Minibinder variants against a bacterial YdhG-like domain-containing protein

Target sequence: MAAGANGDTESVANKTQPTGADVEEFLGTLTDDVTRADCGHLIDLMRAATGEPAAMWGPSIIGFGNRTYRYASGHHGNTALIGFAPRSTALVLYLSLDLDDHRDALQRLGKHRTGKGCLYIKRLADVDESELRALIESSVRAARALSADS

Starting binder sequence: NASGRRVSRAMSSLPVEYLFQFQELSPKSRKALEEFAERQLKLNPGISDDKLVEKMMLRLEKKLPEWLAQQ

Co-folded model of the target and the binder:
Amino acid sequence: MAAGANGDTESVANKTQPTGADVEEFLGTLTDDVTRADCGHLIDLMRAATGEPAAMWGPSIIGFGNRTYRYASGHHGNTALIGFAPRSTALVLYLSLDLDDHRDALQRLGKHRTGKGCLYIKRLADVDESELRALIESSVRAARALSADS
Amino acid sequence: NASGRRVSRAMSSLPVEYLFQFQELSPKSRKALEEFAERQLKLNPGISDDKLVEKMMLRLEKKLPEWLAQQ
């Protein structure tokens, strides 16, 4: 849920679902032409890896595909297989990868930062496209494996 | 280090929207979630990875309003 949670129960959209908001309209709100072009390129890469169209998963997450999760307690929901968000300091890619297992690929990738399950890239021109595509493909495989055995 | 790898793997298995929420937290609040996960492992070393992920998701849901308000 990107919206505040302080008691707004009547208008709460299901935060584990795509919002229906237009991705192209969101891209139009970006003031930096380079960021907008990079988002378009990431969309192409992630659409190719998933076979799924882009959808908004909240106010700024562009996500692809769908996986379900369900735990023994009954806690469940839906999430994207992969996604990204343009942020003020970087493009943030949400990957379902333990990046410590991908050190060689990251060393070849180019300029980046990592966090838990996240890859931060300031500009796509700073990274090798084929290495990025391979990481994206690995992430999609890992995400599908999480869903297939639930 | 084995505990740390389990926590790291559980973090990377979180749904995309939970990863987004986690990254919105201050370093202090992010550390608090990681310490919670480590405590769960200490209390039940045989806990499955799925159960650990579930506990982290539920903790984040419960604490998120408080943690964001403190920032």

All structures and changes in binding described here are computed predictions, and none has been checked by experiment.

The first step changes glutamate 17 to asparagine in the binder's second helix, where the glutamate lies against target Thr16 and hydrogen bonds to Thr79. The variant ranks about level with the start, which remains the working design. Asn17 keeps both contacts, and binder Arg5 gains a salt bridge to target Asp100. A neutral polar group seems to serve these threonines as well as a charged one.

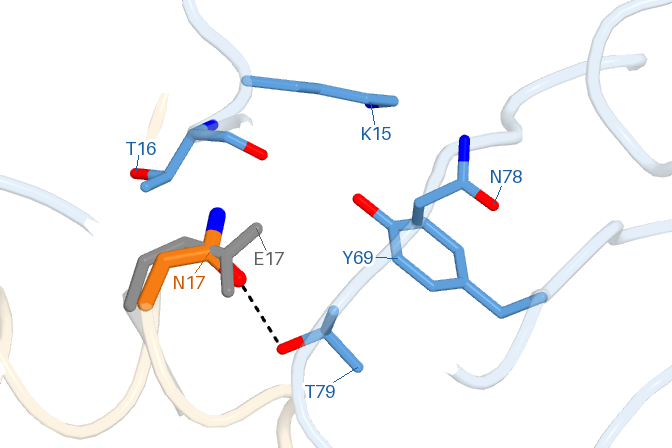
Glutamate 17 to asparagine beside target Thr16 and Thr79, with the old side chain in gray, the new one in orange and target residues in blue. Here and below, any dashes link polar atoms that lie close in one sampled model; some don't hold up in repeat predictions, and the text doesn't count them.

Binder Pro15, in the loop between the first two helices, rests against target Tyr69 and Thr79. Mutating proline 15 to glycine is predicted to weaken binding greatly, so the proline stays. The variant cannot be placed reliably on the target. Glycine removes the ring and frees the backbone, probably costing both packing and loop rigidity.

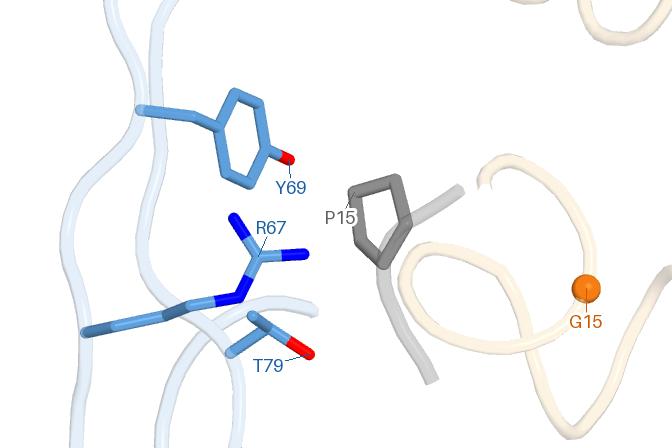
Proline 15 to glycine, laid onto the earlier design's pose, with target Arg67, Tyr69 and Thr79.

At the same contact with target Tyr69 and Thr79, the next step changes proline 15 to threonine. This ranks far lower than the working design and is dropped. Again no dependable bound arrangement emerges. Threonine has bulk that glycine lacks, so the two results suggest that the loop needs proline's particular shape and backbone restraint.

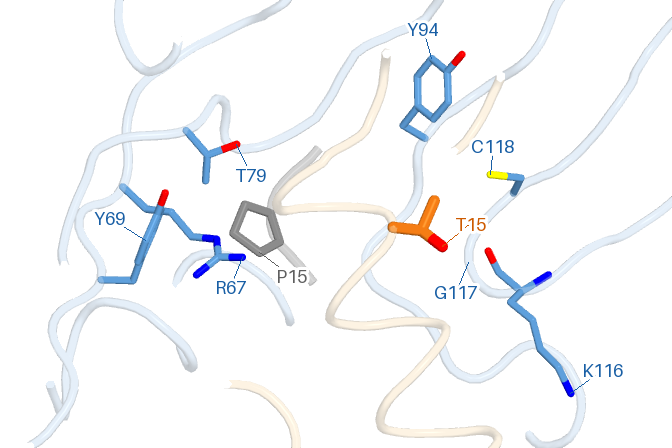
Proline 15 to threonine, laid onto the earlier design's pose, with target residues including Arg67, Tyr69, Thr79 and Tyr94.

In the binder's fourth helix, leucine 58 to asparagine replaces a nonpolar side chain that leans on target His75. The modelled interaction is essentially unchanged, and leucine is retained. Asn58 hydrogen bonds to the same histidine, whose ring can take either kind of partner, so one contact may simply stand in for the other.

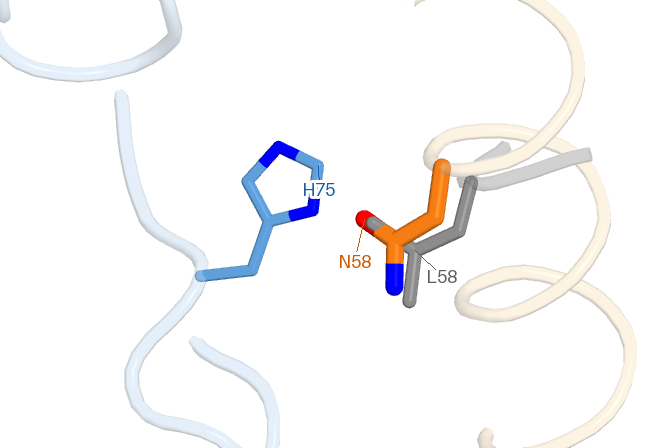
Leucine 58 to asparagine, shown with target His75.

Ser12, in the binder's first helix, only grazes the target loop from Leu95 to Asp98, along with Gly117. With the mutation of serine 12 to histidine, the modelled interaction gets weaker, and the variant is set aside. Its placement is too uncertain to assign contacts. A broad, rigid ring may be hard to fit so near the target's loops.

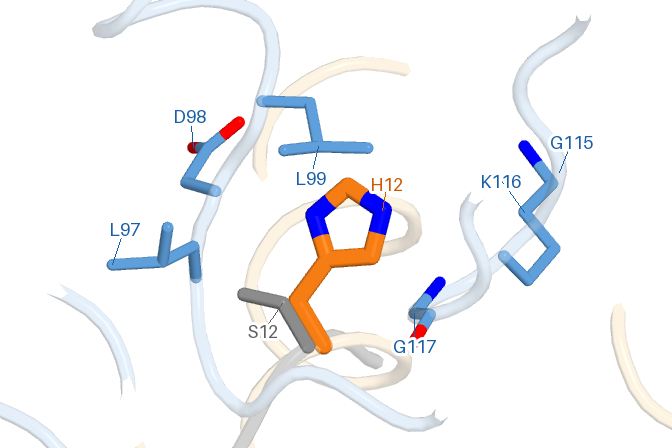
Serine 12 to histidine among target residues including Leu97, Asp98, Lys116 and Gly117.

Serine 12 to isoleucine puts a branched hydrocarbon at that same lightly touching position. The ranking hardly moves, and serine stays. Ile12 settles against target Leu97, Asp98 and Gly117, while binder Leu14 gains a backbone hydrogen bond to target Arg67. The site can evidently hold more than a serine, which points to shape or polarity as histidine's difficulty, but filling it brings no predicted benefit.

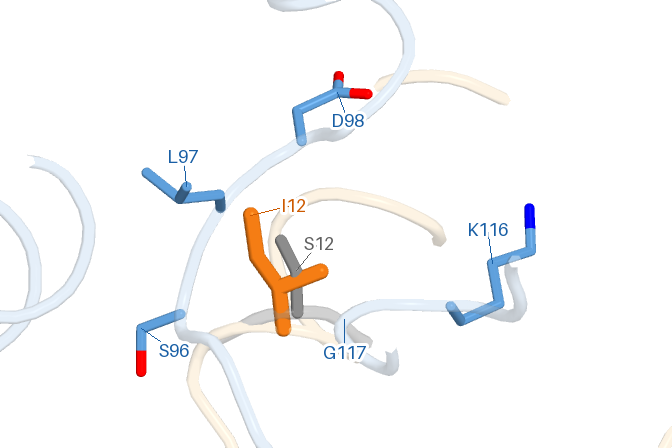
Serine 12 to isoleucine with target Ser96, Leu97, Asp98, Lys116 and Gly117.

Glutamate 61 to lysine reverses a charge in the binder's fourth helix, where the glutamate hydrogen bonds to target His75. The mutation is predicted to strengthen binding and enters the working design. Lys61 has no lasting target partner, but binder Leu14 gains a backbone hydrogen bond to target Arg67, and binder Val53 meets target Tyr71. The benefit may be indirect, through overall charge or slightly different seating, since the lysine's own contacts do not explain it.

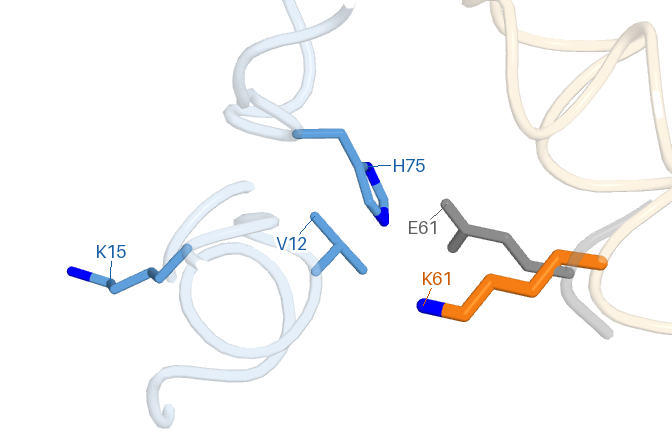
Glutamate 61 to lysine, shown with target Val12, Lys15 and His75.

Glutamate 24 to lysine makes the same reversal in the binder's second helix, at a salt bridge with target Arg87. The variant ranks lower and is not kept. Lys24 makes only glancing contact with the arginine. The likely cost is the exchange of an attractive pair for two neighbouring positive charges.

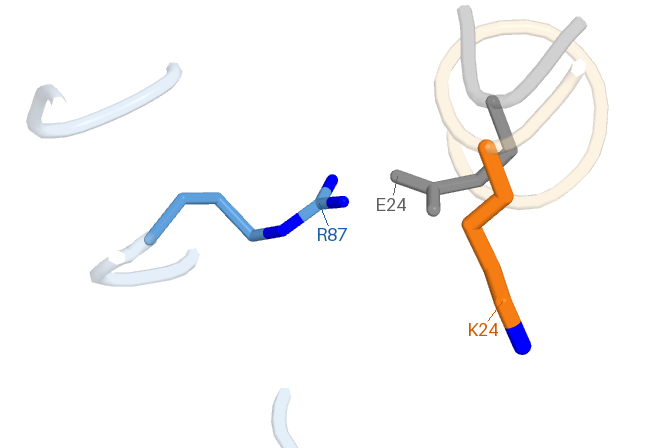
Glutamate 24 to lysine next to target Arg87.

At the end of the binder's first helix, Ser13 makes a backbone hydrogen bond to target Arg67 and touches Leu146. Changing serine 13 to arginine makes the modelled interaction stronger, and the mutation is carried forward with Lys61. Arg13 has the same partners as the serine. Its longer chain might cover the target leucine better, though the contacts alone leave the gain unexplained.

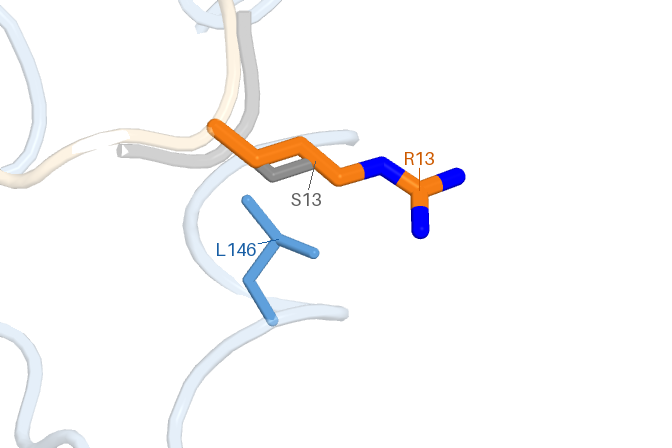
Serine 13 to arginine beside target Leu146.

Leucine 19 to serine shortens a side chain in the binder's second helix that sits against target Tyr94 and Gly117. Predicted binding stays about the same, and the working design keeps leucine. Ser19 merely brushes those residues and target Lys116. Binder Phe20 gains contact with target Ala85, while binder Glu54 loses its hydrogen bond to the backbone of target Ser73. Either the leucine contributes little or the neighbouring packing makes up for it.

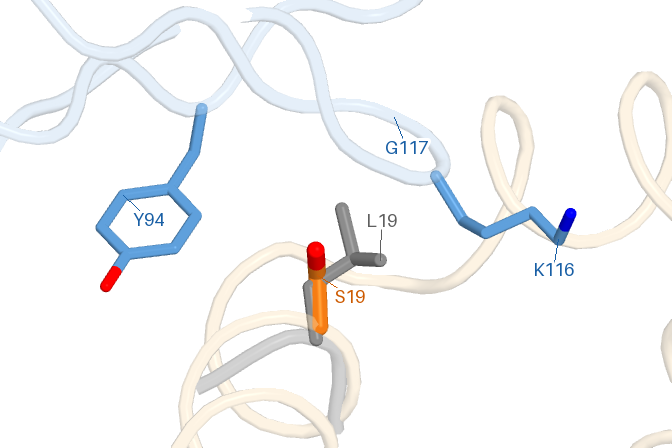
Leucine 19 to serine with target Tyr94, Lys116 and Gly117.

One turn along that helix, binder Phe22 lies against target Lys116. When the next step changes phenylalanine 22 to lysine, the modelled interaction gets much weaker, so phenylalanine stays. No trustworthy complex is predicted. The ring probably covers the hydrocarbon stem of the target lysine, and a second lysine would give up that surface while bringing like charges together.

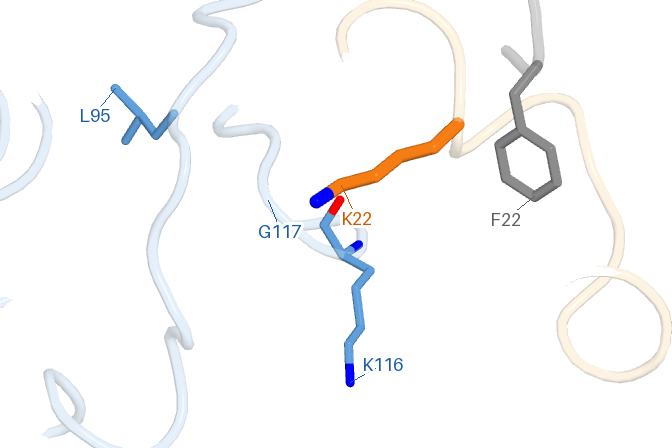
Phenylalanine 22 to lysine, shown with target Leu95, Lys116 and Gly117.

Glu54, in the binder's fourth helix, rests on target Tyr71 and hydrogen bonds to both the side chain and backbone of Ser73. Glutamate 54 to arginine ranks far lower and is discarded. The binder no longer has a well-defined position on the target. Arginine is longer and donates hydrogen bonds where glutamate accepts them, so it probably cannot reproduce the fit around the serine.

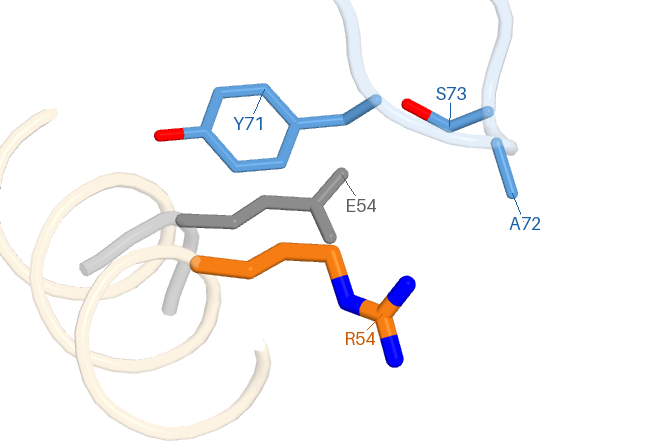
Glutamate 54 to arginine with target Tyr71, Ala72 and Ser73.

Serine 8 to leucine enlarges a residue in the binder's first helix that just reaches target Lys116. This is predicted to weaken binding, and serine is retained. Leu8 does lie against the lysine, binder Glu17 gains a hydrogen bond to target Thr16, and binder Phe20 meets target Ala85. However, binder Glu54 loses its bond to the backbone of target Ser73. That loss was tolerated with Ser19, so it is unlikely to be the whole cause. A bulky nonpolar group may simply suit these charged surroundings poorly.

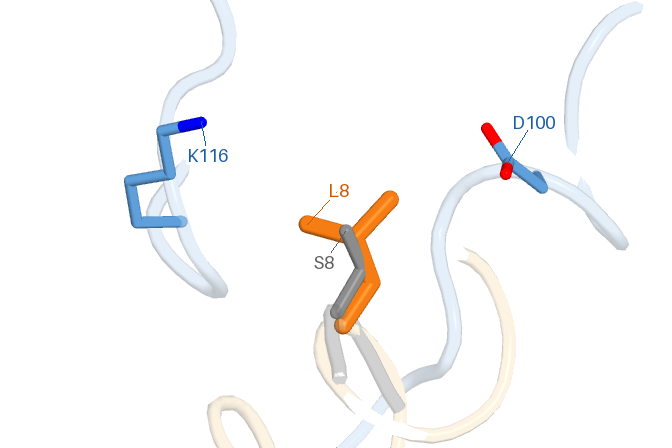
Serine 8 to leucine near target Asp100 and Lys116.

In the binder's second helix, Gln23 touches target Cys118 and hydrogen bonds to Tyr120. The mutation of glutamine 23 to aspartate ranks higher and joins Arg13 and Lys61 in the working design. Asp23 keeps the hydrogen bond, sits against the tyrosine and forms a salt bridge with target Arg87, which binder Glu24 gives up. Binder Phe20 gains contact with target Ala85 and Arg87, and binder Tyr18 bonds to target Asn14, while binder Val16 leaves target Ile61. The likely advantage is a short acidic side chain that engages the arginine and tyrosine together.

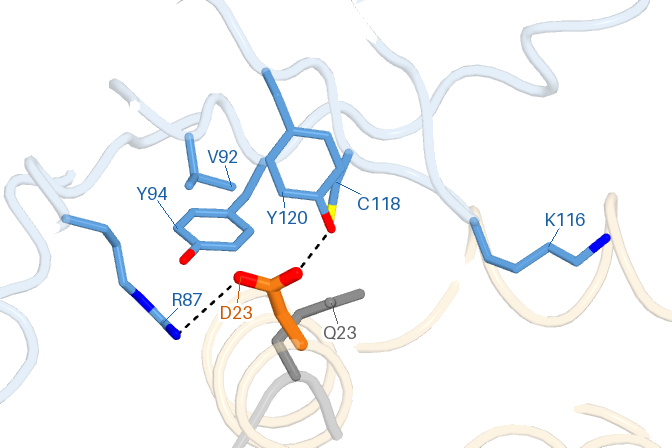
Glutamine 23 to aspartate among target residues including Arg87, Tyr94, Cys118 and Tyr120.

Binder Ser12 now rests against target Leu97, and this step changes serine 12 to proline. The modelled interaction gets far weaker, and the mutation is left out. Pro12 has no stable target contact, and the binder shifts. Its Arg5 loses salt bridges to target Asp98 and Asp100, although its Phe20 reaches target Trp57 and Ala80 and its Asp23 bonds to target Tyr94. Unlike serine or isoleucine, proline cannot donate a helical backbone hydrogen bond, so it probably distorts the first helix.

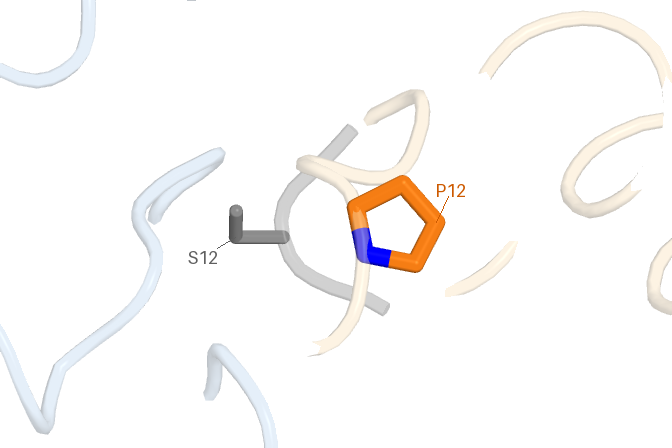
Serine 12 to proline, with the old binder laid onto the new pose and no target residue near enough to be drawn.

Methionine 11 to phenylalanine alters the adjacent binder residue, which lies along target Lys116. Binding is predicted to strengthen, and the working design takes on the mutation. Phe11 contacts the same lysine. Binder Leu19 and Asp50 gain contact with target Gly117 and Tyr71 respectively, while binder Tyr18 and Leu58 lose theirs with target Asn14 and His75. A flat, rigid ring may support the lysine's stem better than flexible methionine does, much as inferred for binder Phe22.

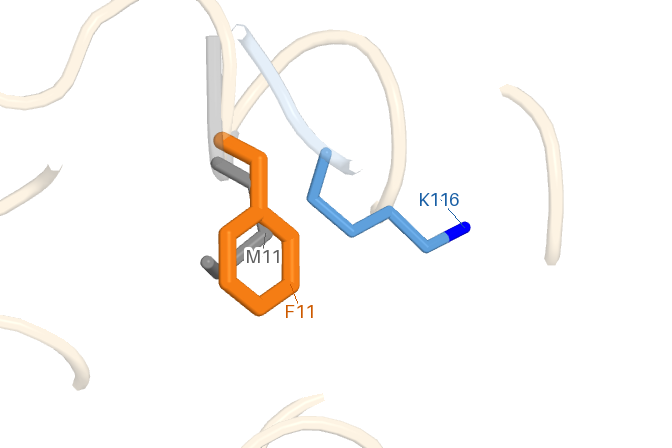
Methionine 11 to phenylalanine beside target Lys116.

In this working design, binder Glu17 only skims target Ile61 and Thr79. Changing glutamate 17 to aspartate makes no appreciable difference to the ranking, so glutamate stays. Asp17 hydrogen bonds to target Thr16 and Thr79 and lies against the former, and binder Val16 reaches target Ile82. As with asparagine here, bonds to these threonines may be worth little more than the bonds to water they replace.

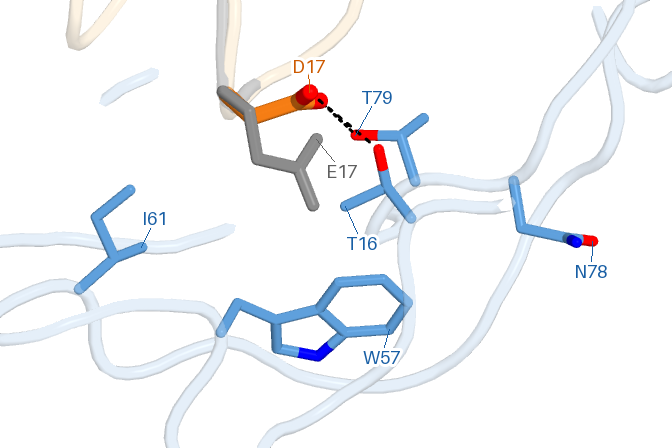
Glutamate 17 to aspartate with target residues including Thr16, Ile61 and Thr79.

Arginine 9 to asparagine removes a positive charge from the binder's first helix, at a position in faint contact with target Asp98. The modelled interaction holds about steady, and the mutation is not adopted. Asn9 is just as loosely associated with the aspartate, suggesting that this position lies at the margin of the interface.

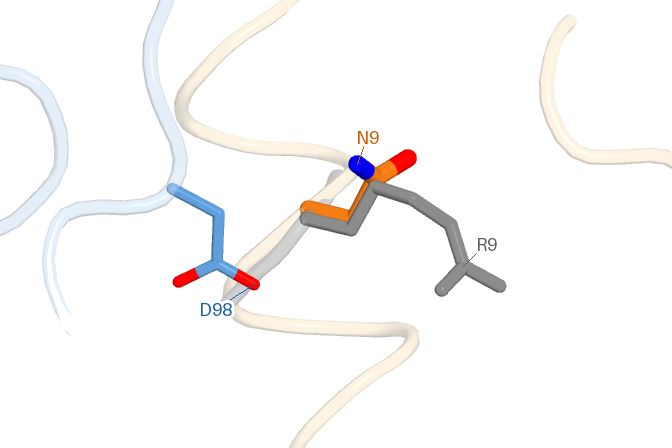
Arginine 9 to asparagine near target Asp98.

The best design overall carries methionine 11 to phenylalanine, serine 13 to arginine, glutamine 23 to aspartate and glutamate 61 to lysine. It ranks far higher than the start, and its interface is predicted with confidence.

Final binder sequence: NASGRRVSRAFSRLPVEYLFQFDELSPKSRKALEEFAERQLKLNPGISDDKLVEKMMLRLKKKLPEWLAQQ

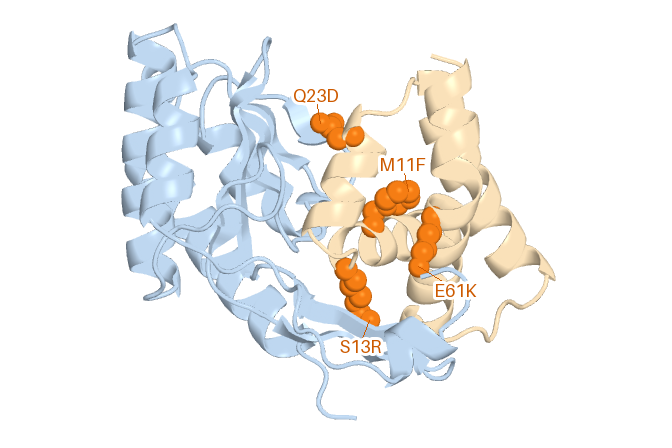
The whole final complex, with the target in pale blue, the binder in pale orange and the side chains that differ from the start as orange spheres.

Against this target, the predictions favor aromatic rings at binder positions 11 and 22 against target Lys116, and proline at binder position 15 against target Tyr69 and Thr79. They favor acidic residues near target Arg87, especially an aspartate at binder position 23 that also reaches target Tyr120. Glutamate suits binder position 54 beside target Tyr71 and Ser73. Arginine at binder position 13 and lysine at 61 are also preferred, for less clear reasons. The modelled interface further includes binder Arg5 paired with target Asp98 and Asp101, binder Val16 and Phe20 around target Tyr94, and binder Met57 on target Tyr69 and Tyr71, though none of these was varied.

Binder positions 9, 17, 19 and 58 tolerate the polar replacements tried, and extra contacts alone do not ensure a higher rank. The predictions argue against positive charge at binder positions 22, 24 and 54, replacement of the loop proline, leucine at position 8, and histidine or proline at position 12.